# Redesigning a minibinder for a quinate/shikimate 5-dehydrogenase domain protein

Our target is a quinate/shikimate 5-dehydrogenase/glutamyl-tRNA reductase domain-containing protein from Actinomycetota.

Here is the target sequence: MPLKEAVIPYLDGLTETAKELNAINCVFWDGDNLIGDNTDGDGFVNALKSQLNKSLNDKTFAIIGAGGAARSVVYSLGKNSAKQIIVVNRSKQKAEAAVQLGGSNARVGSYEDVAACDIVVNSTPLGMARTPTEALLPVPVEFLSANQTVIDLVYNPIETEFLRQAKVWVQQLSLVWEC

And here is the starting minibinder: MVAILLGPPPDPDDPPRLRLITYDGDDVTEREIPLSELKEVLREYRRRYGRDPEERARGDERAREAAAESDDPDEIKFPFAPPGGPFDRPYDPL

Folding the sequences together gives this model.
Amino acid sequence: MPLKEAVIPYLDGLTETAKELNAINCVFWDGDNLIGDNTDGDGFVNALKSQLNKSLNDKTFAIIGAGGAARSVVYSLGKNSAKQIIVVNRSKQKAEAAVQLGGSNARVGSYEDVAACDIVVNSTPLGMARTPTEALLPVPVEFLSANQTVIDLVYNPIETEFLRQAKVWVQQLSLVWEC
Amino acid sequence: MVAILLGPPPDPDDPPRLRLITYDGDDVTEREIPLSELKEVLREYRRRYGRDPEERARGDERAREAAAESDDPDEIKFPFAPPGGPFDRPYDPL
């Protein structure tokens, strides 16, 4: 059981976000009460809004993966009125669970849906340095299109194989920010 | 301060444990505690270190450096400062 979940019974309470995600990434004191929170999704959304200098209500997202990072991002994108959130994951059951966190604008999709989205996010550990999957791609780059923003939540290495190949495939790829 | 869960206990009746890594200026200490003791240990740290924002900021910088070198996705960050200090906002994961 991950620490982010296992710690919850030992806290006095959770923020609404942490309750919905059933996972925490930080704790803080509210008086004598130890409260758990999850800031992963809001951190992502706030950084993206700042980098784009725009709201997200006219943007469509393809989220690759359905684990904890994906769930946090989908939840926060839904709260921030993203126009469409498409979750692509090998496990349909996990994708459906993540979609529920994103509200009415979220749905399960396939690789074929990715090219139509404005922003493509890898939320899987694929591409992480010093793992067996370092050379693997979260989505084949032929499913990407020009003028998309490609974002990889893998932060080590800074330029994953996914980001490198996305630049080669699509000459007009937008900026990617660091975590 | 960073906490890392030590794997599931071999006996399901044993309480889960964590490794608590504390950055206090230049000092790094490590304690292994049962998860049931977490709140009291964090209360002790708040009481001892909660009033020195410069020391906390240095500890934060050390913790961020250690987290950047760590590939463990289970790390949880524990702010030491009261509201208004370097830890008065949620950690920025991205």

Every structure and binding effect we discuss is computed, and none is measured.

## Round 1: Lys39Arg, Arg46Asp, Ile76Val

Should we make Lys39Arg, Arg46Asp and Ile76Val, recognition of the target is predicted to deteriorate, so the starting design remains our parent sequence. There, Lys39 and Arg46 form salt bridges with target Asp12 and Asp32, while Ile76 nestles against target Leu3, Val7 and Ile24. The variant cannot be placed reliably, but charge repulsion at 46 and looser packing at 76 are plausible costs.

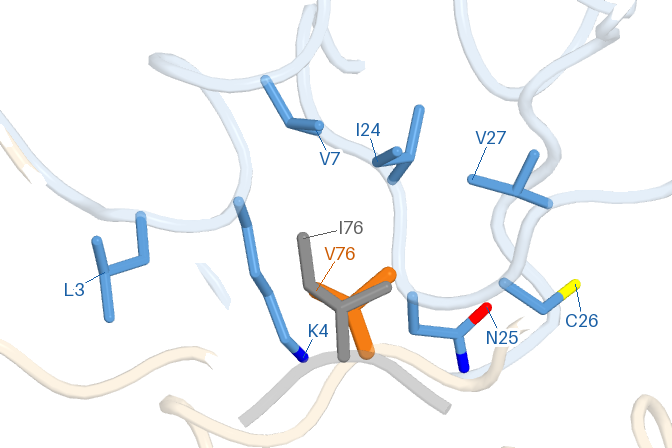
Ile76Val near target Leu3, Val7 and Ile24, with the old side chain gray, the new one orange and target residues blue. Throughout, dashed lines are the polar contacts of just the one model drawn; some don't hold up in repeat predictions, and the text doesn't count them.

## Round 2: Pro16Arg, Pro79Asn, Asp92Thr

Carrying Pro16Arg, Pro79Asn and Asp92Thr, the binder is predicted to bind far better, and it becomes the parent sequence. Pro79 only grazes the target. In a shifted pose, Asn79 makes backbone hydrogen bonds with target Val27 and Trp29. Proline has no backbone NH to donate, so replacing it probably helps the chains pair. Arg16 and Thr92 make no lasting contact here, though we cannot exclude their help.

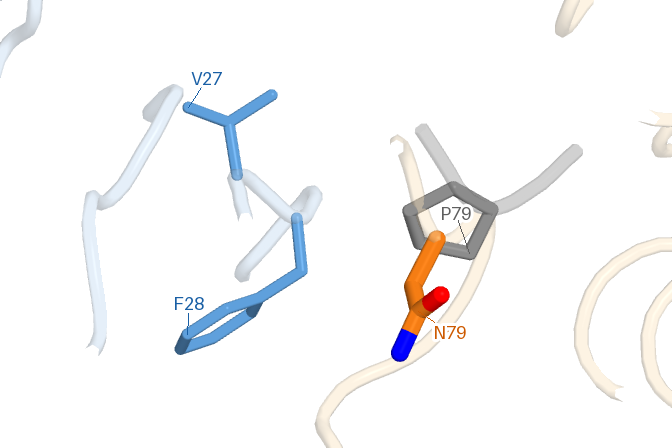
Pro79Asn beside target Val27 and Phe28.

## Round 3: Leu42His, Arg43Tyr, Lys77Val

It is Leu42His, Arg43Tyr and Lys77Val that we consider here: predicted binding worsens sharply, and we discard them. In the parent sequence, Leu42 rests on target Trp29 and Leu34, Arg43 pairs with target Asp32, and Lys77 bonds through its backbone to target Asn25 and Val27. With no trustworthy model of the variant, we can only suspect poorer hydrophobic packing and a lost salt bridge.

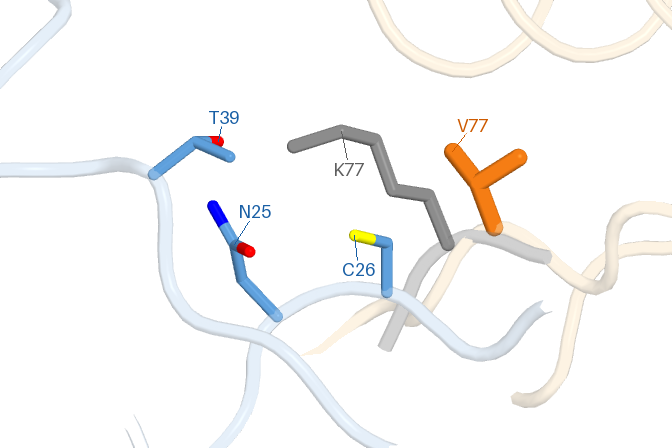
Lys77Val near target Asn25, Cys26 and Thr39.

## Round 4: Arg46Gln, Lys77Arg, Tyr91Trp

Should we make Arg46Gln, Lys77Arg and Tyr91Trp, recognition is expected to improve, and we carry all three forward. Tyr91 has no stable partner, whereas Trp91 lies across target Thr15, Asn33 and Ile35 and hydrogen-bonds to target Asp30. Arg77 adds a bond to target Thr39, and binder Arg89 gains a salt bridge with target Asp42. These gains apparently outweigh the losses, including the salt bridge from position 46.

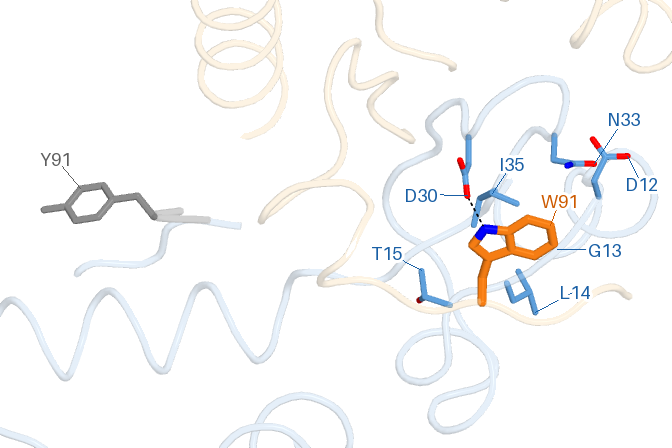
Tyr91Trp near target Thr15, Asp30 and Ile35, with the old binder laid onto the new pose.

## Round 5: Asp71Asn, Arg77Lys, Leu94Ile

Carrying Asp71Asn, Arg77Lys and Leu94Ile, the binder is predicted to bind much like the parent sequence, which we keep. Lys77 preserves the backbone pairing but loses the hydrogen bond to target Thr39, while Asn71 gains one to target Tyr155, perhaps an even trade. Ile94 covers the same patch as leucine, around target Ile8, Leu11 and Leu14.

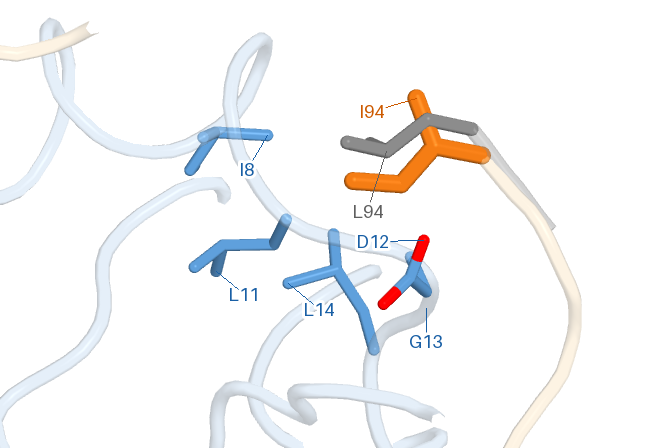
Leu94Ile beside target Ile8, Leu11 and Leu14.

## Round 6: Gln46Leu, Pro82Asp, Trp91Tyr

Now we turn to Gln46Leu, Pro82Asp and Trp91Tyr: computed binding worsens, so we leave them behind. Leu46 still touches target Trp29, but Asp82 gives up proline's contact with target Phe28. Tyr91 keeps the bond to target Asp30 yet no longer reaches target Gly13 or Asn33. Either loss of packing could be responsible.

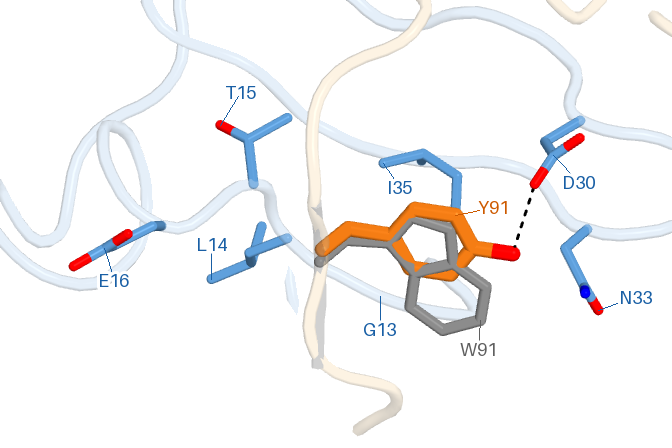
Trp91Tyr among target Gly13, Asp30, Asn33 and Ile35.

## Round 7: Leu42Trp, Pro83Gln

If we introduce Leu42Trp and Pro83Gln, modelled recognition deteriorates greatly, and the parent sequence stands. Trp42 still meets target Trp29 and Leu34 but loses the backbone hydrogen bond to the former. Gln83 leaves target Phe28 and Thr39, and binder Asp74 loses contacts near the target's N terminus. The bulky ring may wedge the surfaces apart, or the loop may need its proline.

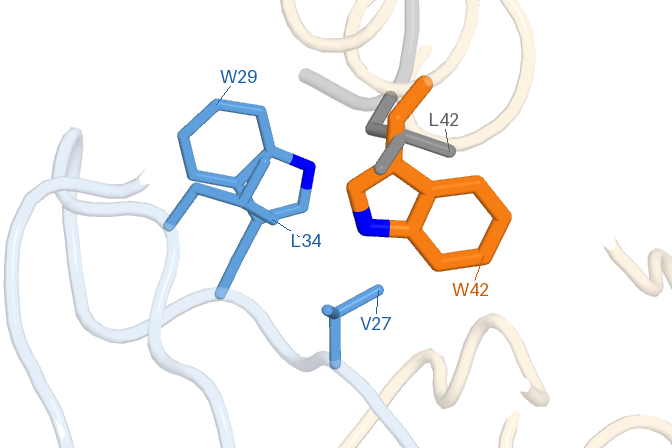
Leu42Trp against target Val27, Trp29 and Leu34.

## Round 8: Pro8Glu, Phe78Asn

With Pro8Glu and Phe78Asn, the binder is expected to bind far worse than the parent sequence, so neither survives. Pro8 normally sits against target Leu3, and Phe78 against target Val27 and Trp29. The variant's placement is uncertain, but both substitutions offer polar groups to greasy surfaces, which probably cannot repay the cost of shedding water.

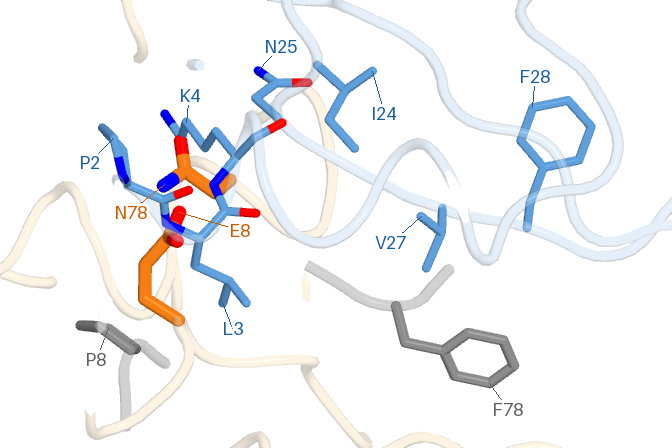
Phe78Asn and Pro8Glu near target Val27 and Leu3, with the variant laid onto the earlier pose.

## Round 9: Leu18Arg, Leu35Phe, Asp74Phe

It is Leu18Arg, Leu35Phe and Asp74Phe that come next: predicted binding falls steeply, and we reject them. Asp74 hydrogen-bonds to the backbone of target Leu3 and Lys4, at the start of a helix, where a negative charge is well suited. Phe74 cannot do that and loses contact. Arg18 also puts a charge against target Leu3, and Phe35 adds bulk there, so the blame may be shared.

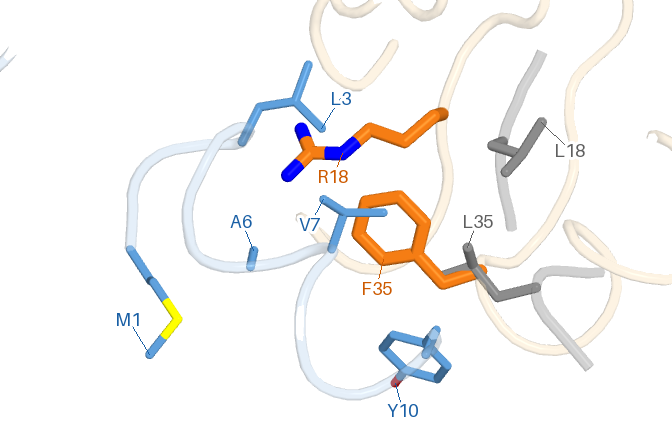
Leu35Phe and Leu18Arg near target Leu3, Ala6, Val7 and Tyr10.

## Round 10: Leu35Ala, Leu42Tyr, Phe78Ile

Should we make Leu35Ala, Leu42Tyr and Phe78Ile, recognition is predicted to deteriorate severely, so we keep the parent sequence. Ala35 retains target Tyr10 but loses Ala6 and Val7 on the same helix. Ile78 falls short of target Trp29, and Tyr42 loses its backbone bond to that residue. The hydrophobic center seems to need the right shapes as well as the right chemistry.

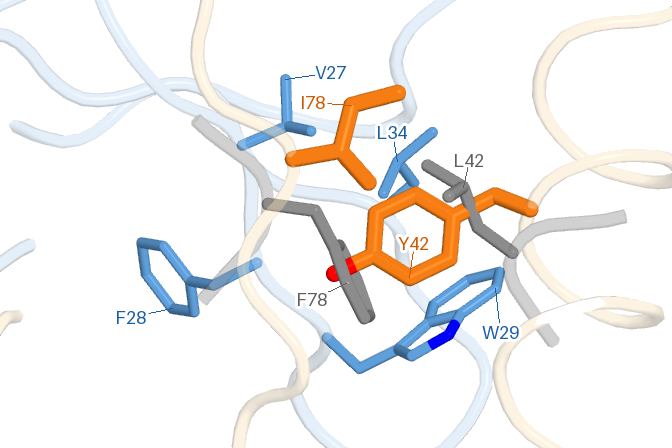
Leu42Tyr and Phe78Ile around target Val27, Trp29 and Leu34.

## Round 11: Leu42Gln, Arg64Gly, Leu94Gln

Carrying Leu42Gln, Arg64Gly and Leu94Gln, the binder is modelled to bind worse, and we set it aside. Gln42 loses target Leu34, while Gln94 trades packing against target Ile8 and Leu11 for hydrogen bonds to their backbone. Lost hydrophobic contact is a likely cause. Position 64 hardly meets the target, though glycine could loosen its helix.

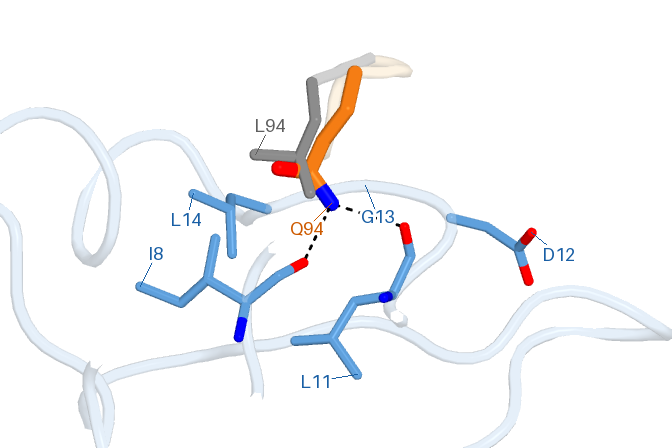
Leu94Gln beside target Ile8, Leu11 and Asp12.

## Round 12: Arg64Tyr, Leu94Ala

Here our subject is Arg64Tyr with Leu94Ala: computed binding roughly holds, and the parent sequence is unchanged. Tyr64 stays on the fringe. Ala94 loses target Ile8, Leu11 and Leu14 but keeps its backbone bond to target Asp12. The contacts do not explain why losing that packing costs so little.

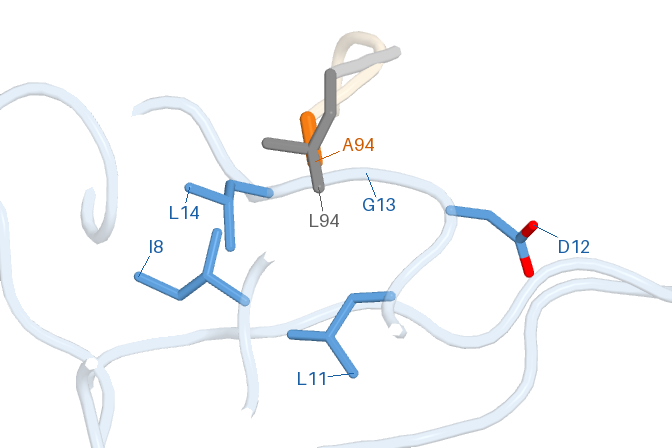
Leu94Ala near target Ile8, Asp12 and Leu14.

## Round 13: Leu35Ala, Arg43Asn, Pro93Ile

If we make Leu35Ala, Arg43Asn and Pro93Ile, recognition is expected to deteriorate, so none goes forward. Ala35 again loses target Ala6 and Val7, Asn43 drops a hydrogen bond to the backbone of target Asp32, and Ile93 loses proline's faint contacts. The pose shifts too, which would fit an anchoring role for Leu35.

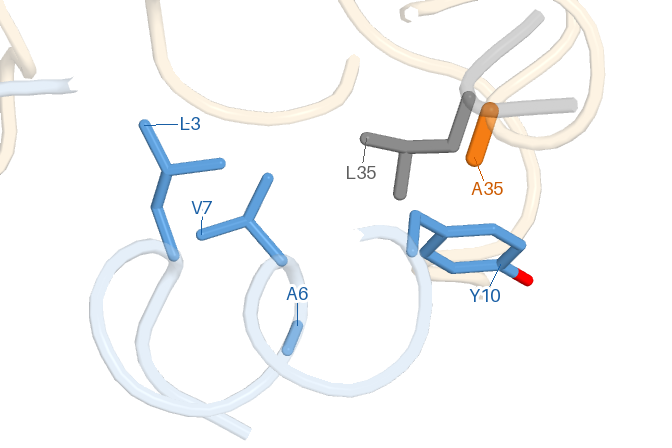
Leu35Ala facing target Ala6, Val7 and Tyr10.

## Round 14: Gln46Arg, Arg64Ala, Asn79Pro

Bearing Gln46Arg, Arg64Ala and Asn79Pro, the binder is predicted to bind worse than the parent sequence, which we retain. Arg46 recovers its salt bridge with target Asp32, and Ala64 loses only a glancing contact. Pro79, however, breaks the backbone bond to target Val27. Together with round 2, this suggests that the backbone NH at 79 matters.

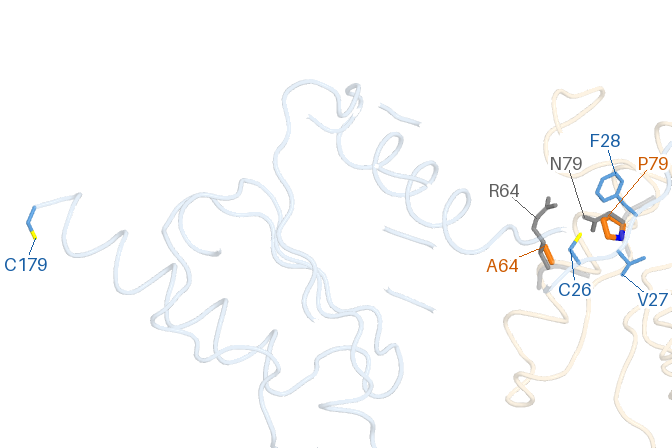
Asn79Pro and Arg64Ala near target Cys26, Val27 and Cys179.

## Round 15: Arg51Asp, Leu94Phe

It is Arg51Asp and Leu94Phe that we examine now: predicted binding improves, and both enter the parent sequence. Phe94 has the same partners as leucine, including target Ile8, Leu11 and Leu14, while position 51 has no persistent contact before or after. The larger ring may fill the patch more snugly, but the contacts alone do not explain the gain.

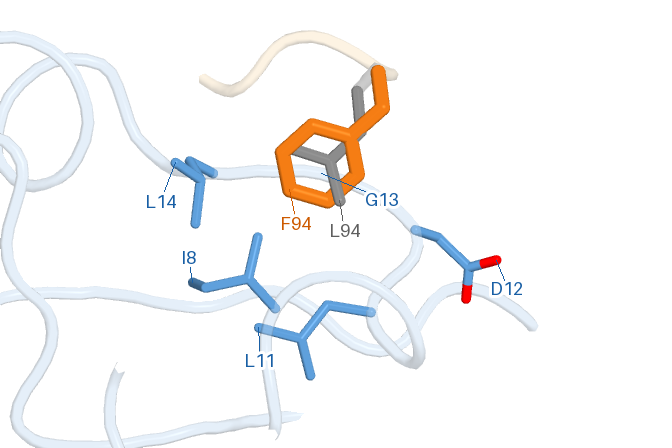
Leu94Phe against target Ile8, Leu11 and Leu14.

## Round 16: Asp71Phe, Asp74Glu, Pro82Ile

Should we make Asp71Phe, Asp74Glu and Pro82Ile, modelled recognition deteriorates, and we decline them. Phe71 gains contact with target Tyr155 and Asn156, and Ile82 still touches target Phe28. Glu74 keeps its hydrogen bonds but stops packing against target Leu3. Binder Arg89 also loses its salt bridges with target Asp37 and Asp42, perhaps because the loop rearranges without Pro82.

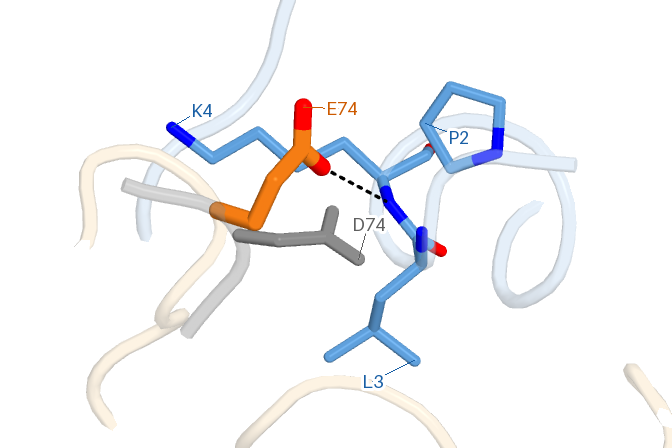
Asp74Glu beside target Pro2, Leu3 and Lys4.

## What this target wants from a binder

Our best design comes from round 15 and is predicted to bind far better than the start. It carries Pro16Arg, Arg46Gln, Arg51Asp, Lys77Arg, Pro79Asn, Tyr91Trp, Asp92Thr and Leu94Phe.

Here is its sequence: MVAILLGPPPDPDDPRRLRLITYDGDDVTEREIPLSELKEVLREYQRRYGDDPEERARGDERAREAAAESDDPDEIRFNFAPPGGPFDRPWTPF

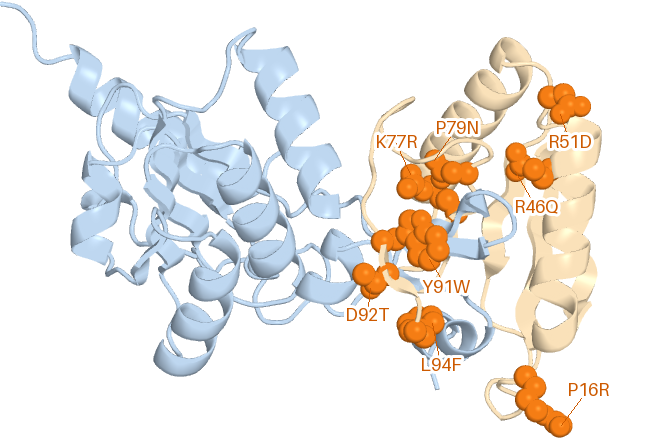
The final complex, with the target pale blue, the binder pale orange and side chains that differ from the start as orange spheres.

Every round combines substitutions, so our lessons about single positions are inferences. The predictions favor backbone pairing from binder positions 77 and 79 to target Asn25 and Val27, surrounded by well-fitted hydrophobic side chains. Binder Leu35 and Ile76 cover the target helix around Val7, while binder Leu42 and Phe78 meet target Trp29.

Toward the binder's C terminus, they favor large aromatics: tryptophan at 91, reaching target Asp30 and Ile35, and probably phenylalanine at 94, although smaller nonpolar residues are tolerated there. In the binder's loops, they favor Asp74 at the start of the target helix, Pro82 and Pro83 against target Phe28, and Arg89 near target Asp37 and Asp42.

They advise against proline at 79, alanine at 35, aromatic or polar replacements at 42, and polar groups facing target Leu3 or the hydrophobic surface beneath binder Phe78.